Nanobody design against an actinomycete DUF2188 domain

A histidine sits on a helix among lysines and arginines, offering a binder both a ring to lean on and a partner for hydrogen bonds. It belongs to our target, a DUF2188 domain-containing protein from Actinomycetes. Our binder is a nanobody, numbered sequentially along its chain rather than by an antibody scheme. Every structure and every effect on binding here comes from computation, not experiment.

The target: MEGDVETLYENQLWKNRVEGHQRAANTAKSRAEAVKTGRHMAKARRSVHTVRAEDGTVASRDDYRTSRRGVPLPLE

The starting nanobody: QVQLVESGGGLVQAGGSLRLSCAASGSISSLFAMGWYRQAPGKQRELVAVILSGGITDYADSVEGRSTISSDNAKNTVYLQLSSLKPEDTAVYYCNALSNASYYDDDDYQYWGQGTQVTVSS

Co-folded model of the target and the binder:
Amino acid sequence: MEGDVETLYENQLWKNRVEGHQRAANTAKSRAEAVKTGRHMAKARRSVHTVRAEDGTVASRDDYRTSRRGVPLPLE
Amino acid sequence: QVQLVESGGGLVQAGGSLRLSCAASGSISSLFAMGWYRQAPGKQRELVAVILSGGITDYADSVEGRSTISSDNAKNTVYLQLSSLKPEDTAVYYCNALSNASYYDDDDYQYWGQGTQVTVSS
């Protein structure tokens, strides 16, 4: 879906790519760092975060479009 | 616990530029992202740009190439430079910050500024 964030391994680098964009938004040497960055991007975008393993299979998918339990978004 | 104060909005002619500022204070050590959203009359609030604590930036398609988000960590301030402004950029621009508040990482706190009006005349 447009705006969703995908963390993947490509060309010997871990990358975060936004759905609908050809170029990766950022890269990292480690999976852990890329996953953390991708999660933060998806939270800020209010979008879905998919993490792929090195073999391309989906390792995880987290939906930040809405809270599972209505996570508060306080305006102060 | 976190206060956000925006400034820099105003009236500008199409093709012009503005720089918005957002100063953060309070319990800011757990913030992992700061950014800008905007809301035009009759529309939903939408992402404009975000900068993560590691310096990674991300932009909405509508402003990519016409905006730059940056930070001055010594001042706990984030800037949004808008250029090549169009009348459709007219909106209230809100500073936003996200923090991790839970060990389980299921909940995050969001903090919002009061908003600053940007008006682009043709």

That histidine is the target's His40, and at the outset the binder's Phe32 and Leu52 rest against it. Nearby, the binder's Asp58 and Asp108 form salt bridges with the target's Arg45 and Lys43, respectively. Each variant makes its replacements in the running best, which begins as this nanobody.

1. Once F32R is made in CDR1, the binder is predicted to grip the target far more loosely than the running best does. The phenylalanine lies against the target's His40 and Lys43, whereas the arginine variant finds no reliable binding position. Trading a ring for a positive charge beside a lysine probably costs packing and adds repulsion. We keep Phe32.

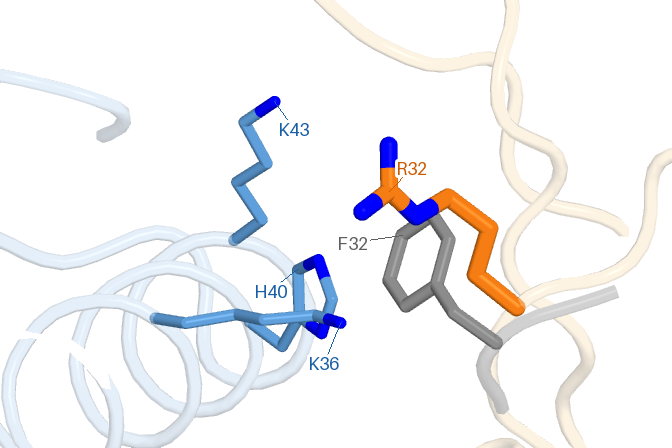
F32R, with the old side chain in gray, the new one in orange, and the target's Lys36, His40 and Lys43 in blue. Throughout, dashed lines are the polar contacts of just the one model drawn; the discussion ignores those that don't recur across predictions.

2. The change is Q110W, in CDR3, and the predicted effect is a tighter hold. Glutamine offers a hydrogen bond to the target's Arg46; tryptophan instead lies across Lys43, Ala44 and Arg46. The binder's Asp107 also reaches the target's Arg68. Lysine and arginine have long hydrocarbon stems, and covering them with a broad ring seems worth more than the lost bond. This becomes the running best.

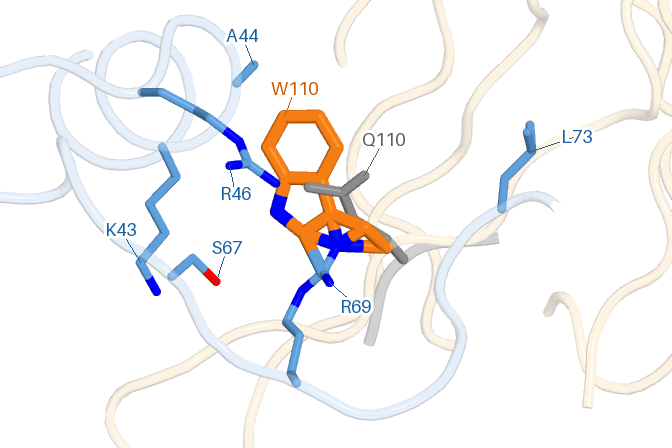
Q110W, with target residues including Lys43, Ala44 and Arg46.

3. With I56F in CDR2 and D108G in CDR3, predicted binding weakens sharply. The isoleucine rests on the target's Asn26 and Thr37, and the aspartate pairs with its Lys43. After the replacements, no dependable pose emerges. Crowding by the ring or loss of the charge pair could be responsible, and we cannot separate them. Neither is kept.

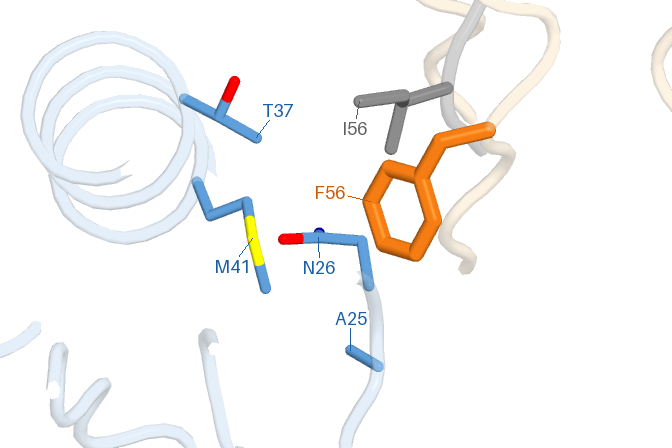
I56F, with the target's Ala25, Asn26, Thr37 and Met41.

4. Once L52I is made in CDR2, the binder is expected to grip more loosely than the running best. Leucine touches the target's His40, and isoleucine touches both His40 and Met41, so the contacts do not explain the loss. Branching closer to the backbone may suit this spot less well. Leucine stays.

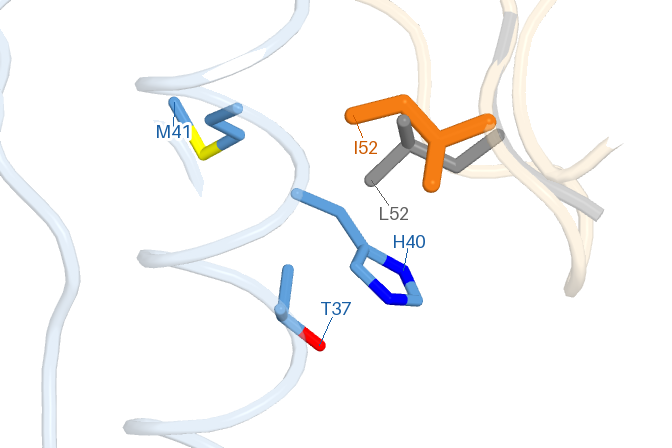
L52I, with the target's Thr37, His40 and Met41.

5. Now we change three CDR3 residues, with A101D, Y103E and Y104D, and the computed hold is tighter. None of the old side chains has a lasting contact. The new Asp101 forms salt bridges with the target's Arg39 and Lys43, and both packs against and hydrogen-bonds to His40. The binder's Glu103 only grazes the target's Arg39, and Asp104 has no settled partner. Elsewhere, the binder's Asp105 meets the target's Tyr64, while its Asp107 leaves the target's Arg68 and Arg69. Acidic groups plausibly complement this basic helix, though the gain belongs to the trio. All three go forward.

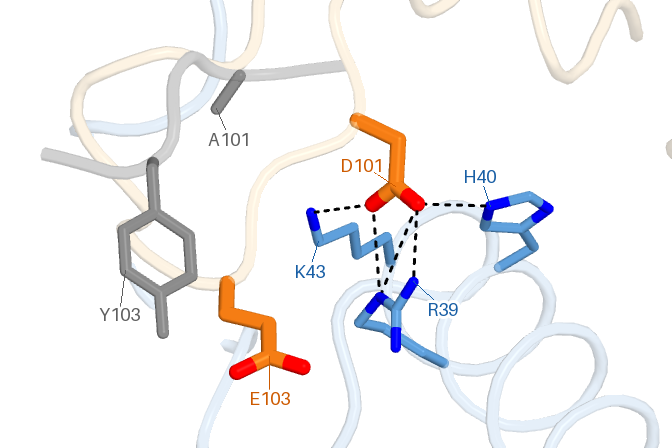
A101D and Y103E near the target's Arg39, His40 and Lys43, with the old binder laid onto the new pose.

6. With V50F and L52A in CDR2 and D101W in CDR3, modelled binding weakens greatly. Beforehand, the valine sits on the target's Ala44, the leucine sits on His40, and the aspartate engages Arg39, His40 and Lys43. Afterward, the binder has no trustworthy placement. Added bulk, a gap beside the histidine and lost salt bridges are all possible causes. The running best stands.

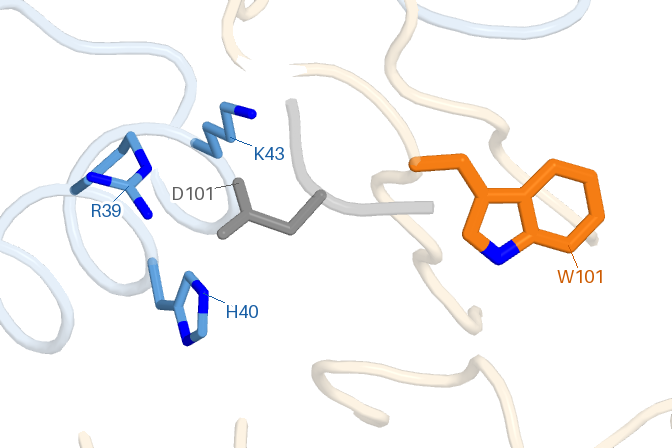
D101W near the target's Arg39, His40 and Lys43, with the variant laid onto the earlier design's pose.

7. Once L52F in CDR2 and Y109E in CDR3 are made, the binder is predicted to grip more tightly than the running best. Where leucine reaches only the target's His40, phenylalanine spans Thr37, His40 and Met41. The binder's position 109 makes no stable contact either way. The pose also shifts: the binder's Phe32 trades the target's Lys43 for Lys36, its Leu47 takes over from its Val50 on the target's Ala44, and its Tyr37 meets the target's Val71. The ring may fill the helix surface better, but this variant alone cannot assign the credit. We carry both forward.

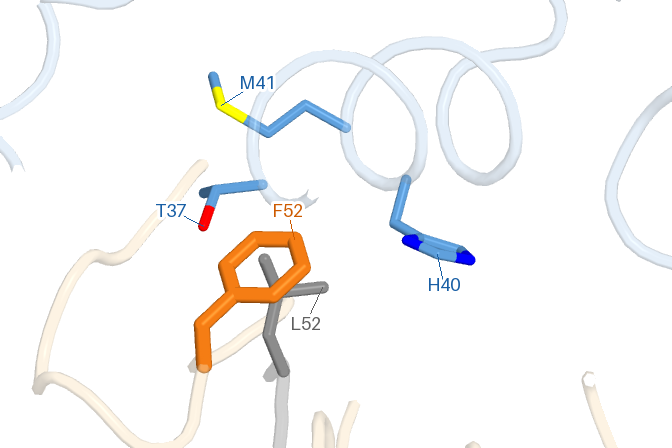
L52F, with the target's Thr37, His40 and Met41.

8. Our change is D108A, in CDR3, and the predicted hold is looser. Aspartate forms a salt bridge with the target's Lys43, while alanine has no lasting partner. The binder's Gln44 gains a hydrogen bond to the target's Arg46, and its Trp110 reaches His40, but these apparently do not make up for the missing charge pair. Asp108 remains.

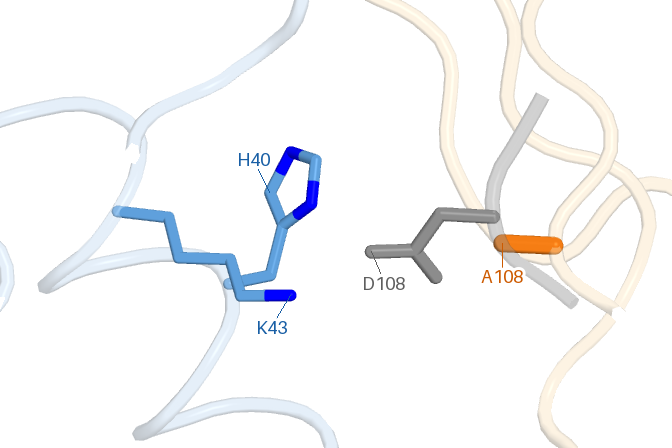
D108A, with the target's His40 and Lys43.

9. With D101V, S102Y and W110I, all in CDR3, predicted binding falls steeply. In the running best, Asp101 now only brushes the target's Lys36, while Trp110 covers the target's Lys43, Val71 and Pro72. Isoleucine retains just Pro72; the valine has no steady contact, and neither does the serine or the tyrosine. The binder shifts, bringing its own Arg45 against the target's Val71 but also close to the like-charged Arg46. Its Asp105 loses a salt bridge to the target's Lys43, and its Trp112 loses a hydrogen bond to the backbone of the target's Pro72. Removing the large ring is one likely contributor. We keep none of these.

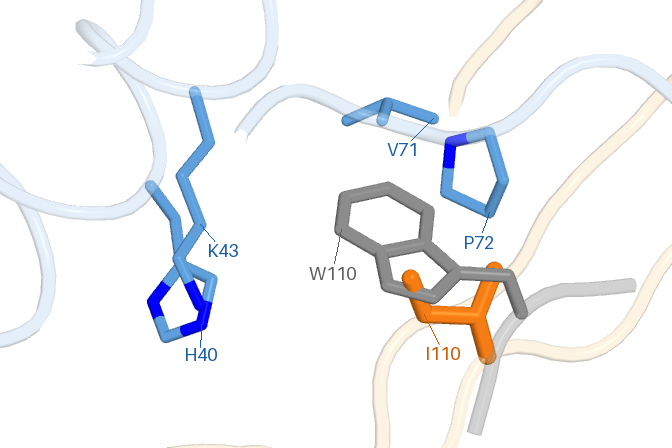
W110I, with the target's His40, Lys43, Val71 and Pro72.

10. Once N96Q and E103Y are made in CDR3, the binder is expected to grip far more loosely than the running best. The asparagine's faint touch on the target's Val71 disappears, and tyrosine grazes the target's Arg39 just as glutamate does. The binder's Tyr94 even gains contact with the target's Pro74. These small differences do not account for so large a drop, although losing negative charge near the helix may matter. Both are set aside.

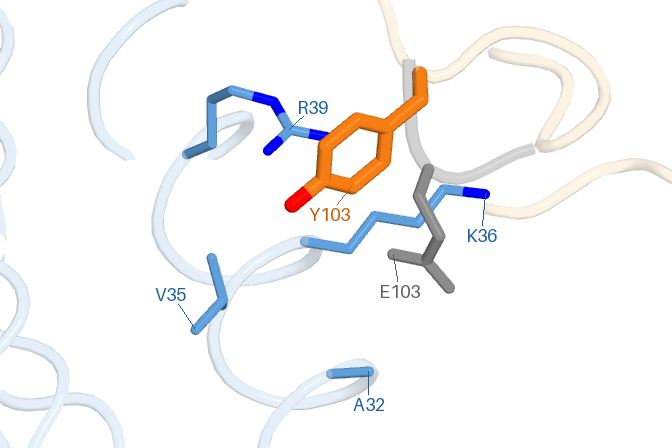
E103Y, with the target's Ala32, Val35, Lys36 and Arg39.

11. Here the change is D101T with W110E, both in CDR3, and the computed hold is much looser. Threonine loses the aspartate's light touch on the target's Lys36, and glutamate keeps none of the tryptophan's packing on Lys43, Val71 and Pro72. As the pose moves, the binder's Tyr37 and Arg45 leave the target's Val71 and Pro74, and its Asp105 parts from the target's Lys43. An acid is apparently no substitute for a ring on this partly nonpolar patch, though position 101 may share the blame. The running best is unchanged.

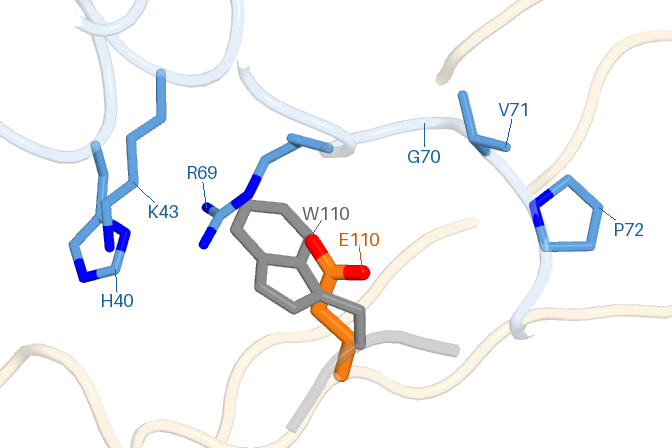
W110E, with target residues including Lys43, Val71 and Pro72.

12. With F52L in CDR2, predicted binding weakens. Leucine holds on to the target's His40 but gives up Thr37 and Met41, and the pose change of variant 7 reverses. Because the binder's Glu109 is still present, this isolates position 52: phenylalanine is favored over leucine, probably for its wider reach and the pose it supports. Phe52 stays.

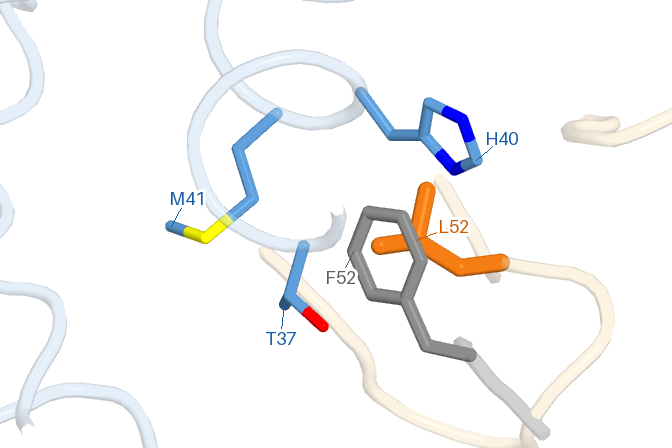
F52L, with the target's Thr37, His40 and Met41.

13. Once D58E is made in CDR2, the binder is predicted to grip much more loosely than the running best. Both acids lie against the target's Met41 and pair with its Arg45. What disappears is the hydrogen bond from the backbone of the binder's neighboring Tyr59 to that same arginine. One extra methylene may be enough to disturb a closely fitted arrangement, even with the charge preserved. We keep aspartate.

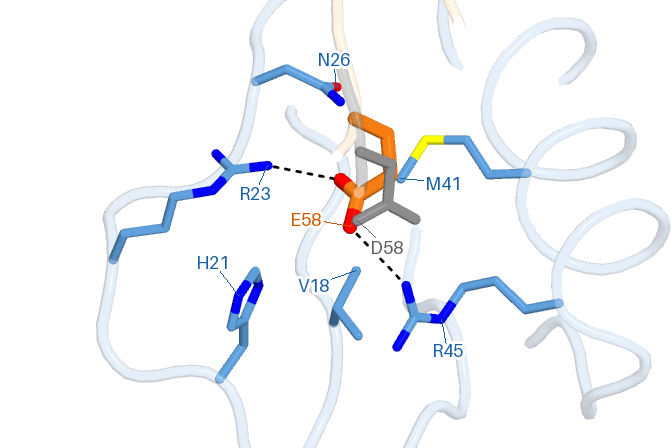
D58E, with target residues including His21, Met41 and Arg45.

14. This change combines L31F in CDR1, S53R in CDR2 and N100S in CDR3, and the modelled hold is tighter. Asparagine only skims the target's Lys36 and His40, whereas the new Ser100 hydrogen-bonds to Lys36 through both backbone and side chain. The binder's position 31 has no steady contact before or after, and its previously unengaged position 53 now puts a positive charge near the target's Lys36. Elsewhere, the binder's Gln44, Glu64 and Glu103 gain a hydrogen bond to the target's Arg46, a salt bridge to Arg23 and packing on Ala32, respectively. Its Asp108 loses the bridge to the target's Lys43. The serine may let the loop settle closer, but its share is untested. All three enter the running best.

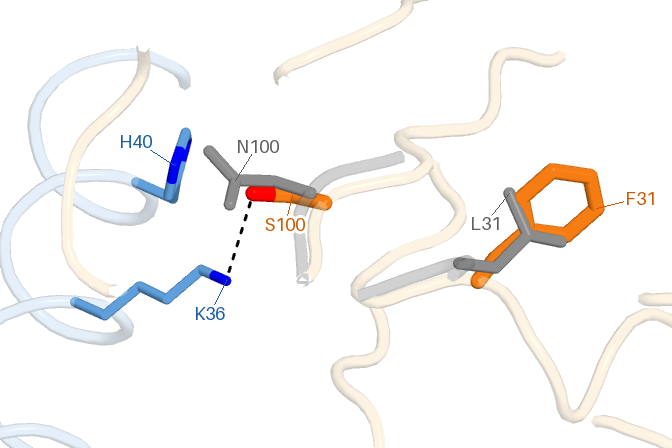
N100S and L31F, with the target's Lys36 and His40.

15. With Y59F in CDR2 and S102R and E103S in CDR3, predicted binding weakens. All three positions keep their backbone hydrogen bonds, to the target's Arg45, Lys36 and Arg39, respectively. However, serine loses the glutamate's packing on the target's Ala32, and the binder's Leu47 comes away from the target's Arg45. Making the loop more positive beside a basic helix may also hurt. These replacements are dropped.

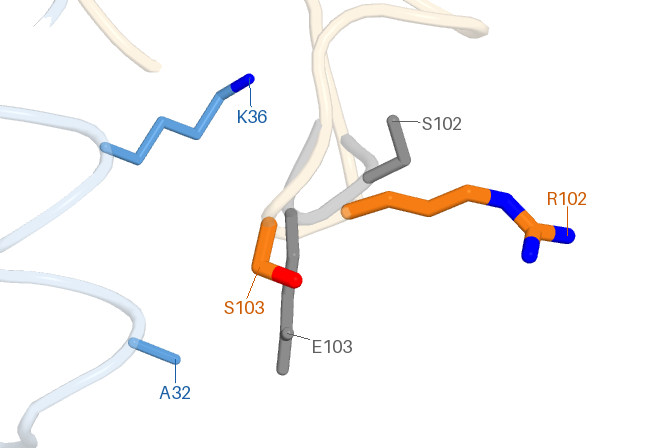
E103S and S102R, with the target's Ala32 and Lys36.

16. Once L98Y and D105A are made in CDR3, the binder is expected to grip more loosely than the running best. Tyrosine rests on the target's His40, as leucine does. Alanine still touches the target's Arg39, but lacks the aspartate's salt bridges to Arg39 and Lys43 and its hydrogen bond to His40. The binder's Ala33 and Trp110 gain contact with that histidine while its Phe32 loses it, and its Glu64 parts from the target's Arg23. The lost polar network is a plausible cause, though the tyrosine may contribute. Neither is retained.

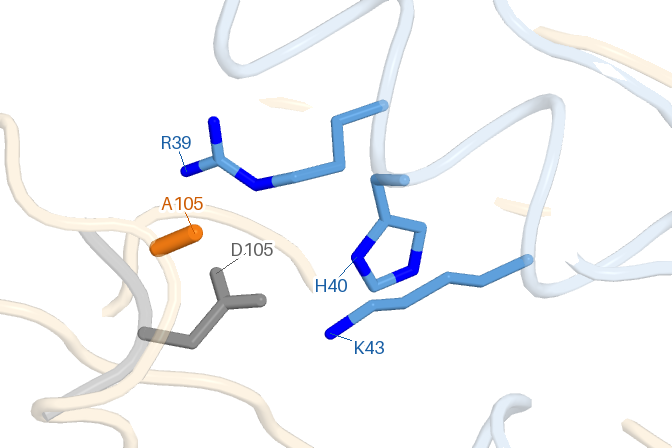
D105A, with the target's Arg39, His40 and Lys43.

The overall best is variant 14, carrying L31F, L52F, S53R, N100S, A101D, Y103E, Y104D, Y109E and Q110W. It is predicted to bind far better than the starting nanobody, and its interface is modelled with confidence.

Its sequence: QVQLVESGGGLVQAGGSLRLSCAASGSISSFFAMGWYRQAPGKQRELVAVIFRGGITDYADSVEGRSTISSDNAKNTVYLQLSSLKPEDTAVYYCNALSSDSEDDDDDEWYWGQGTQVTVSS

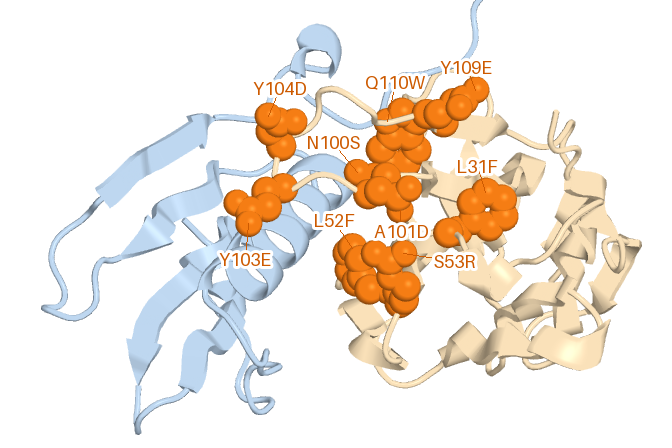
The whole final complex, with the target in pale blue, the binder in pale orange, and side chains that differ from the start as orange spheres.

So what does this target want? The predictions favor aromatic rings at the binder's positions 32 and 52, covering the target's helix around Thr37 and His40. They also favor tryptophan at binder position 110, which finishes alongside the binder's Trp112 on the target's Val71 and Pro72.

Around that packing, they favor well-placed acids. The binder's Asp58 suits the target's Arg45, with the backbone of the binder's Tyr59 bonded alongside. An acidic CDR3 suits the basic helix, with the binder's Asp105 bridging the target's Arg39 and Lys43. A small polar residue at binder position 100 can engage the target's Lys36, though that evidence comes from a combined variant.

On the binder's side, the predictions argue against arginine at 32, leucine or isoleucine at 52, a longer acid at 58, and stripping acids from CDR3. Even a replacement that keeps the charge, or adds a contact, can be predicted to bind less well.